An exposed patch of tryptophan, methionine and leucine, edged by lysine and arginine, sets a binder the problem of covering nonpolar surface while accommodating charges and backbone polar groups. Here that patch belongs to a bacterial MbtH-like domain-containing protein, and its partner is an 85-residue helical minibinder. All structures and binding effects below come from calculation and remain to be checked by experiment.

Target sequence: MASEDLQQDEVLFQVVVNHEEQYSIWPQHKLVPHGWSGVGTSGDKATCLEWIRKVWVDMRPLSVR

Starting binder: SLEEEIRELFKEILKYFKKIAEFVKKNPKFKHYATVIFALSMQLMYVYDDEDEEDEKEVIIVLEQIKDKVKKFLKQLEEEEEEEQ

Here is the predicted structure of the unmutated complex.
């Protein structure tokens, strides 16, 4: 078995979501702002932004959908 | 230059944010739609970071995608207002 899972602290981001199902990126090492939670996805900036682009297709806040 | 193109794209996105904010002020029943500005502003805060030495061409692609989404979102708001009148 091979383990290639190395954490890169200073350039890693996570995807975060609020209660309106709106998404952003946030540095993994920083405290997530109040009202936002991690979705369990992390990686470099490009990876997180591409994840958001594929997932957040309806930008309307949840409360009006 | 790529930097000038990036600056112009940010300027265009912020212009759309202003239009959304003004729309919501005139149409309070749409007030929740303005929450998109905060979420996108958080994304924009990290899209272009000089300390990361990012590929400016990749930044431009991301900014163009955000601009297109915000533009379409504003058009959707305007169409929904017309239907309510």
């Amino acid at each position: 078995m091979a383990s290639e899972d190395l954490q890169q602290d200073e350039v890693l981001f996570q995807v975060v979501v609020n209660h309106e199902e709106q998404y952003s990126i946030w540095p993994q090492h920083k405290l997530v702002p109040h009202g936002w939670s991690g979705v369990g996805t992390s990686g470099d900036k490009a990876t997180c932004l591409e994840w958001i682009r594929k997932v957040w297709v309806d930008m309307r806040p949840l409360s009006v959908r | 230059s790529l930097e000038e193109e990036i600056r112009e794209l940010f300027k265009e996105i912020l212009k759309y944010f202003k239009k959304i904010a003004e729309f919501v002020k005139k149409n309070p029943k749409f007030k929740h739609y303005a929450t998109v500005i905060f979420a996108l502003s958080m994304q924009l805060m990290y899209v272009y970071d000089d300390e990361d030495e990012e590929d400016e061409k990749e930044v431009i692609i991301v900014l163009e995608q955000i601009k297109d989404k915000v533009k379409k979102f504003l058009k959707q708001l305007e169409e929904e207002e017309e239907e309510e009148q």

Binder helix 2 lies across target W26, W36 and W56, while helix 3 reaches target L49, M59 and R60. Every mutation is made in the binder, on the running best, which is initially the starting design.

Round 1 tries Y46E/D52Q/K69Y. Binder Y46 rests on target F13, I25, W26 and P27, loop residue D52 has no stable contact, and K69 touches target M59 and hydrogen-bonds to the W56 backbone. Predicted affinity is lower. E46 keeps those packing partners, while Y69 bonds to the target backbone at L49 and R53. A carboxylate against nonpolar surface may be costly, though its effect is not isolated.

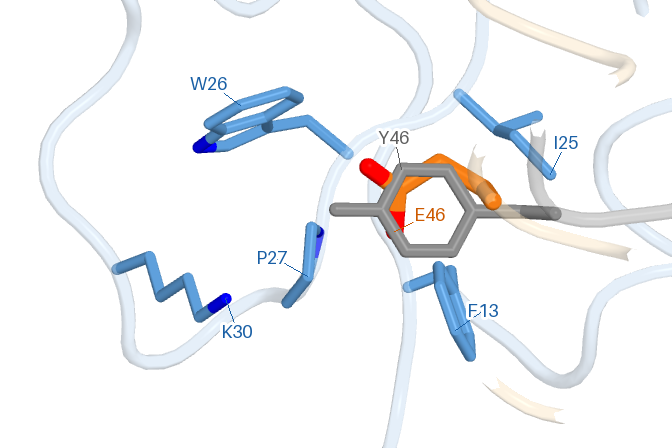
Y46E beside target F13, I25, W26 and P27, with the old side chain gray, the new one orange and target residues blue. Dashes in these pictures mark polar contacts in a single prediction; a bond that most other predictions lack is treated as absent in the text.

Round 2 brings F10K/H32K/D52Y. Of the old residues, only H32 reaches the target, grazing its P61, S63 and V64. The variant is predicted to bind better and becomes the running best. K32 settles against target V64, while K10 and Y52 make no lasting contact. Lysine's long chain may pack better there, but any of the three could contribute.

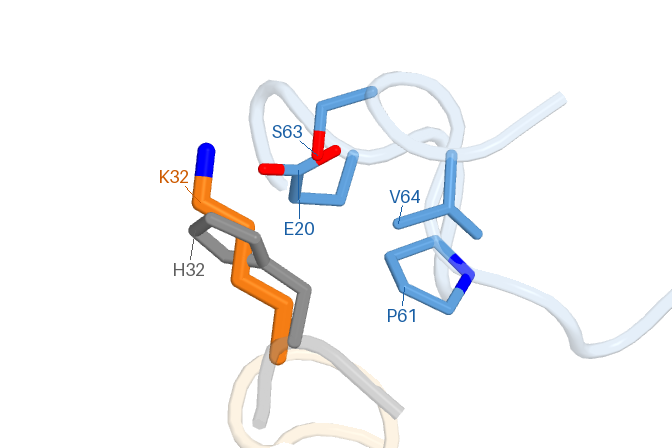
H32K near target P61, S63 and V64.

In round 3, Y33S/Y46H/E54P replaces a tyrosine lying on target R60 and V64, the tyrosine on the target's F13 patch, and an unengaged loop glutamate. The calculation strongly disfavors it. The binder adopts a different pose, with H46 against target W26 and W36 and neither S33 nor P54 engaged. Losing the tyrosines may remove support at both ends of helix 2.

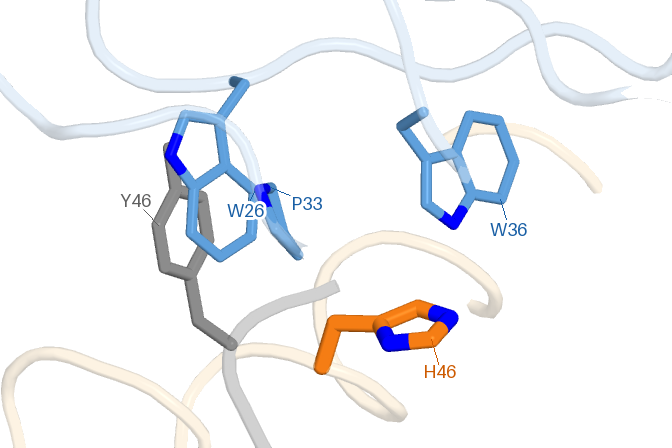
Y46H near target W26, P33 and W36, with the old binder laid onto the new pose.

Round 4 changes that unengaged glutamate alone, with E54I. The design is predicted to bind worse, although I54 now touches target K45 and binder Y52 reaches target F13. Removing a negative charge near the target lysine may cost more than the packing returns.

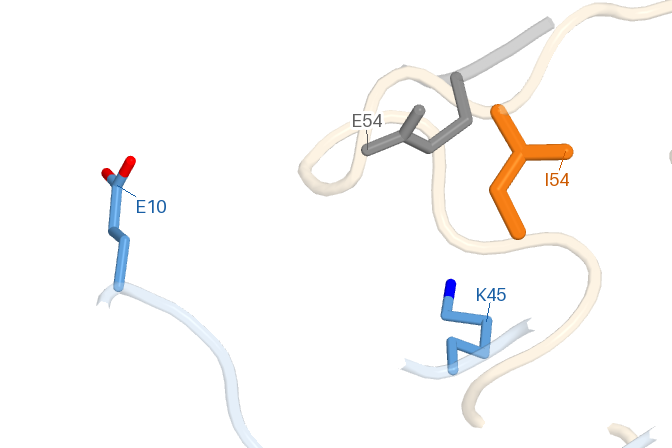
E54I near target E10 and K45.

Round 5 tests M42F/Q65M/E80D. Binder M42 sits among target S24, W26 and W36, Q65 touches target R53, and E80 forms a salt bridge with target R60. Predicted affinity is much lower. All those contacts persist, and F42 adds target P33, so the contacts do not explain the drop. One possibility is that a rigid ring fits between the tryptophans less well than flexible methionine.

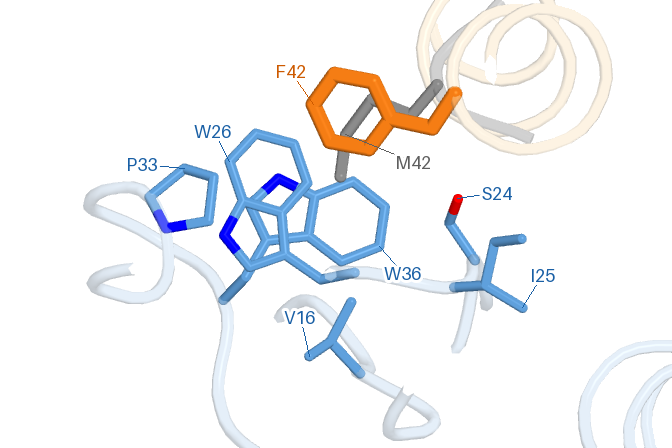
M42F among target S24, W26, P33 and W36.

Round 6 makes K69Q, replacing the helix 3 lysine that bonds to the target's W56 backbone and touches its M59. The calculation favors it, and it joins the running best. Q69 keeps the packing without the bond, while binder A39 gains a backbone hydrogen bond to target S24 and binder Q43 reaches target L49. A neutral amide may sit more comfortably than a positive charge near target R53.

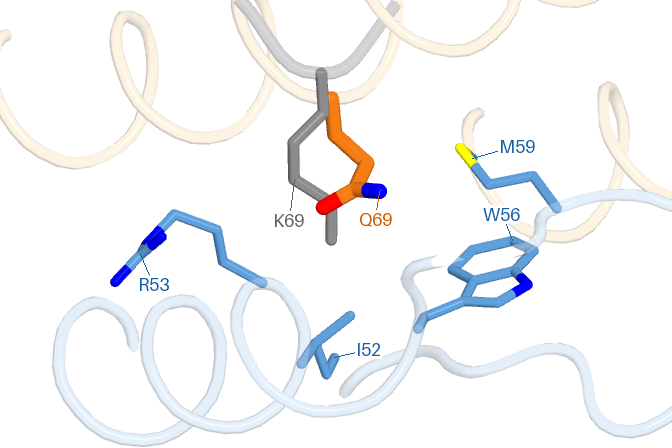
K69Q near target R53, W56 and M59, with the old binder laid onto the new pose.

E56K, in round 7, reverses a helix 3 charge that has no stable target partner. Predicted affinity is about the same, and the running best stands. K56 is also unengaged, which probably explains the tolerance, although contacts shift around binder Y46 and Y52.

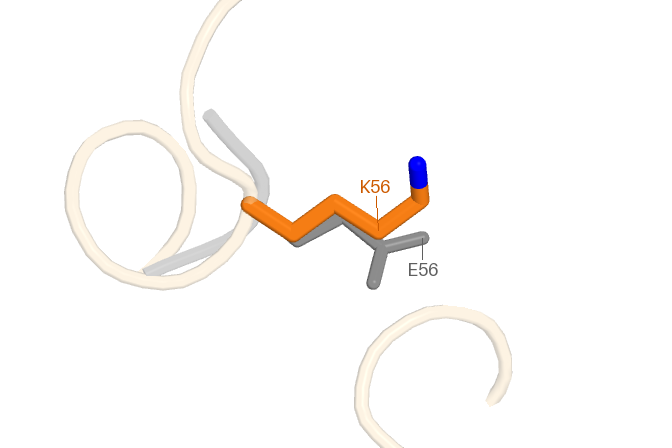
E56K, with no target residue close enough to draw.

Round 8 combines Y46F/E51L/F73V. Binder Y46 covers target F13, W26 and P27, loop residue E51 has no regular partner, and F73 leans on target M59. The set is predicted to be very harmful. F46 and V73 keep their partners and L51 finds none, but binder Y33 loses target V64 and binder L40 loses target M59. Shrinking residue 73 may loosen nearby packing, though the blame cannot be assigned.

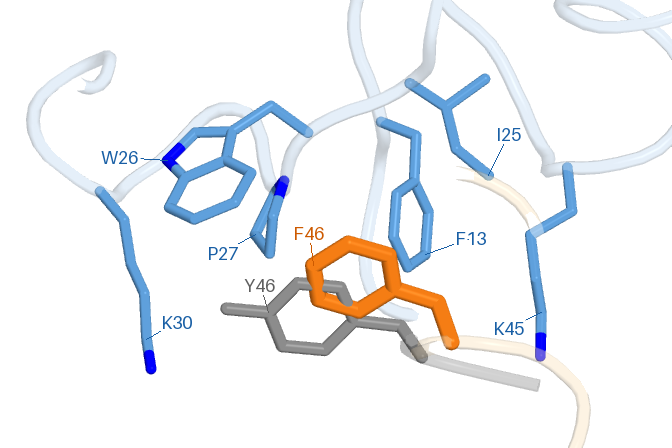
Y46F beside target F13, I25, W26 and P27.

Round 9 introduces Y33L/Q69D/E80I. Binder Y33 lies on target R60, P61 and V64, Q69 on target M59, and E80 on target R60. The variant is predicted to bind far worse. It cannot be placed reliably, so its contacts are unknown. As in round 3, losing the Y33 ring is a plausible but unisolated cause.

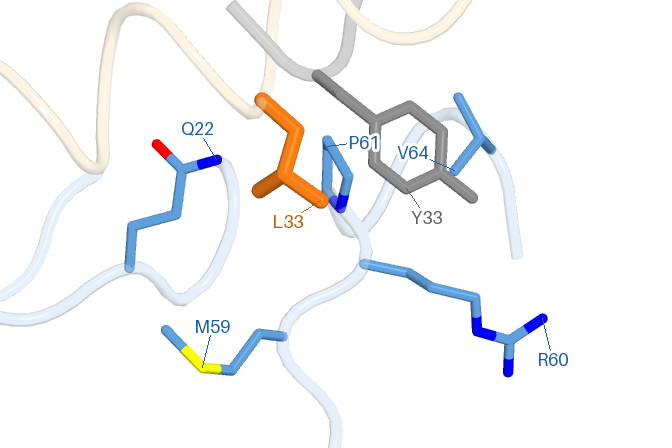
Y33L near target R60, P61 and V64, with the variant laid onto the earlier design's pose.

Round 10 tries N27H, at a binder loop position away from the target. It is predicted to be harmless but brings no gain and is not kept. The histidine likewise makes no lasting contact.

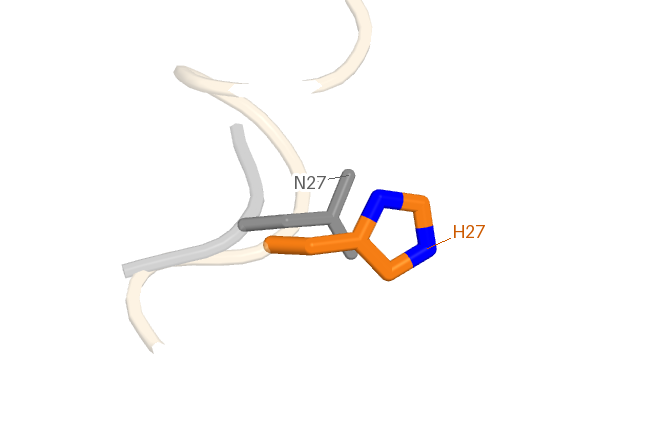
N27H, with no target residue within drawing range.

Round 11 enlarges the ring on target F13, W26 and P27 with Y46W. Predicted affinity is essentially unchanged, so tyrosine stays. W46 adds packing and a hydrogen bond to the backbone of target I25, while binder M42 loses target P33. Extra aromatic surface seems to earn little here.

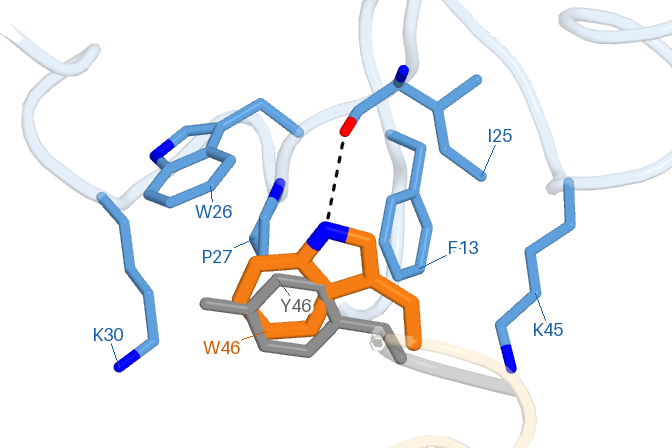
Y46W beside target F13, I25, W26 and P27.

Round 12 applies Y46V/K72R/E80L. Besides the same tyrosine, it replaces K72, which bonds to the target's W56 backbone and touches its V57 and M59, and E80, which rests on target R60. Predicted affinity is higher, and all three mutations enter the running best. V46 covers target F13, I25 and W26, and L80 stays on target R60. R72 adds a bond to the backbone of target R53 despite their like charges, and binder E51 gains a salt bridge with target K30. Compact nonpolar packing and the added polar bonds may both help.

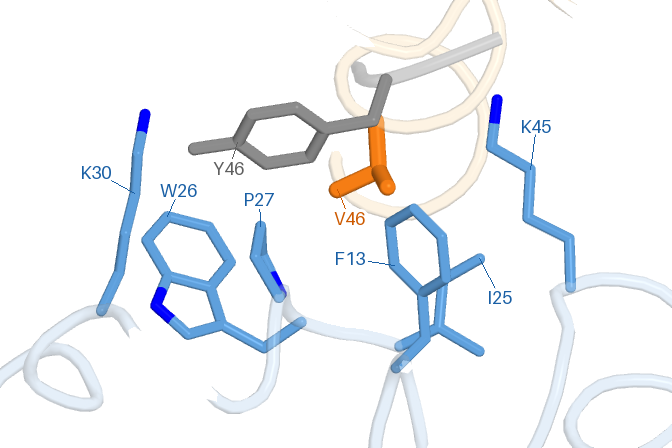
Y46V beside target F13, I25, W26 and K30.

Round 13 changes helix 2 with K32I/M42F/Q43R. Binder K32 touches target V64, M42 lies against target W26 and W36, and Q43 hydrogen-bonds with target Y23 and S24 while touching its L49. The calculation heavily disfavors the combination. I32 adds target P61 and F42 retains its neighbors, but R43 loses the S24 bond and the L49 contact. Bulkier residues may crowd the center, since binder V36 and L40 also lose packing.

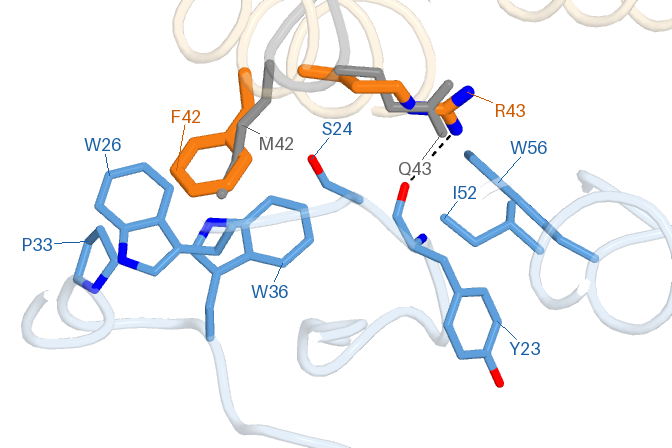
M42F and Q43R among target Y23, S24, W26 and W36.

In round 14, Q65I replaces a glutamine that touches target A46 and L49 and bonds to the A46 backbone. The design is predicted to bind about as well and is not carried forward. I65 gives up the bond and adds packing on target R53, apparently an even trade.

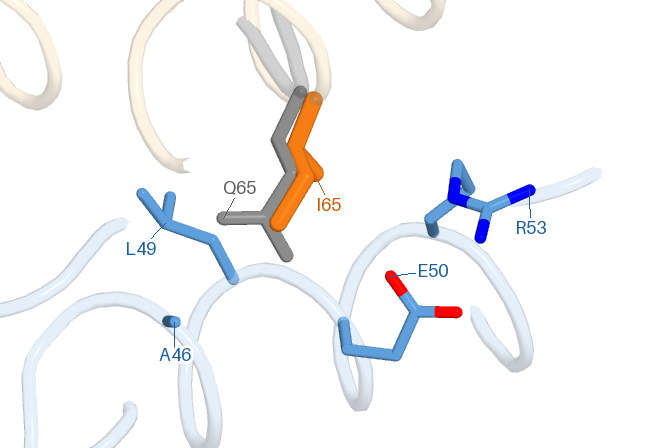
Q65I near target A46, L49 and R53.

Round 15 tests Q76L, where glutamine bonds to the target backbone at V57 and M59 and rests against the latter. The calculation is indifferent, leaving the running best in place. L76 lies on target M59 and R60, while binder Q69 and R72 lose bonds to the target backbone. Nonpolar contact may offset the lost hydrogen bonding.

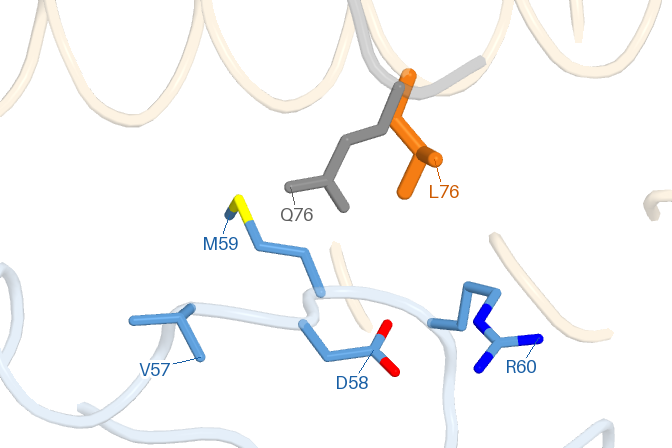
Q76L beside target V57, D58, M59 and R60.

Round 16 makes V36Q/I61L/F73Y. Binder V36 sits on target W56 and P61, I61 brushes target A46, and F73 meets target M59. Predicted affinity is far lower. L61 and Y73 keep their partners, and Q36 bonds to target Q22 and the M59 backbone, but binder L40 and R72 lose target M59. Burying new polar groups may cost more than these bonds repay.

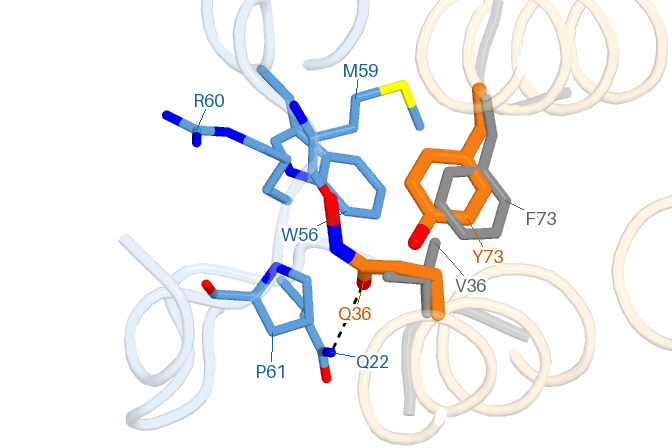
V36Q and F73Y near target Q22, W56, M59 and P61.

The overall best is the round 12 design, carrying F10K/H32K/Y46V/D52Y/K69Q/K72R/E80L. It is predicted to bind far better than the start, with a confidently modelled interface.

Final binder: SLEEEIRELKKEILKYFKKIAEFVKKNPKFKKYATVIFALSMQLMVVYDDEYEEDEKEVIIVLEQIKDQVKRFLKQLEELEEEEQ

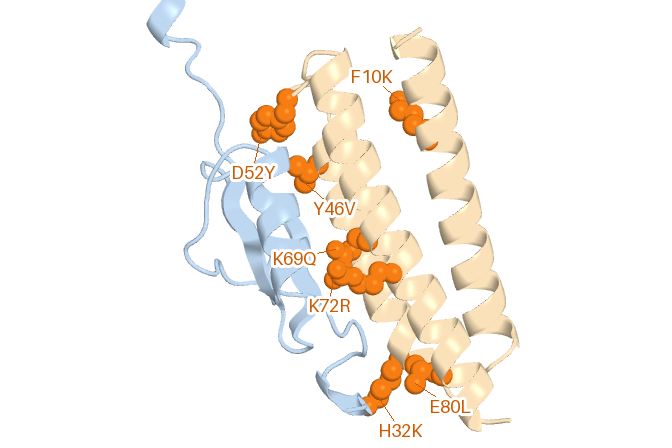
The final complex, with the target pale blue, the binder pale orange and side chains that differ from the start as orange spheres.

The predictions favor a nonpolar face on helix 2, with binder V36, F38, A39, L40 and M42 covering target W26, W36, W56 and M59, and binder T35 and Q43 supplying hydrogen bonds alongside. Binder Y33 suits target R60, P61 and V64. Position 46 appears to want nonpolar surface without needing a ring. On helix 3, glutamine is favored over lysine at 69, the only gain traced to a single mutation. Binder R72 reaches the target backbone, and positions 65 and 76 each accept glutamine or a branched nonpolar residue. The acidic binder loop residues E51 and E54 complement target K30 and K45.

The calculations argue against isoleucine in place of binder E54. They also suggest avoiding the loss of Y33, bulkier residues at 42 and 43, glutamine at 36, glutamate or histidine at 46, and replacement of F73, although these warnings all rest on mutations made in combination.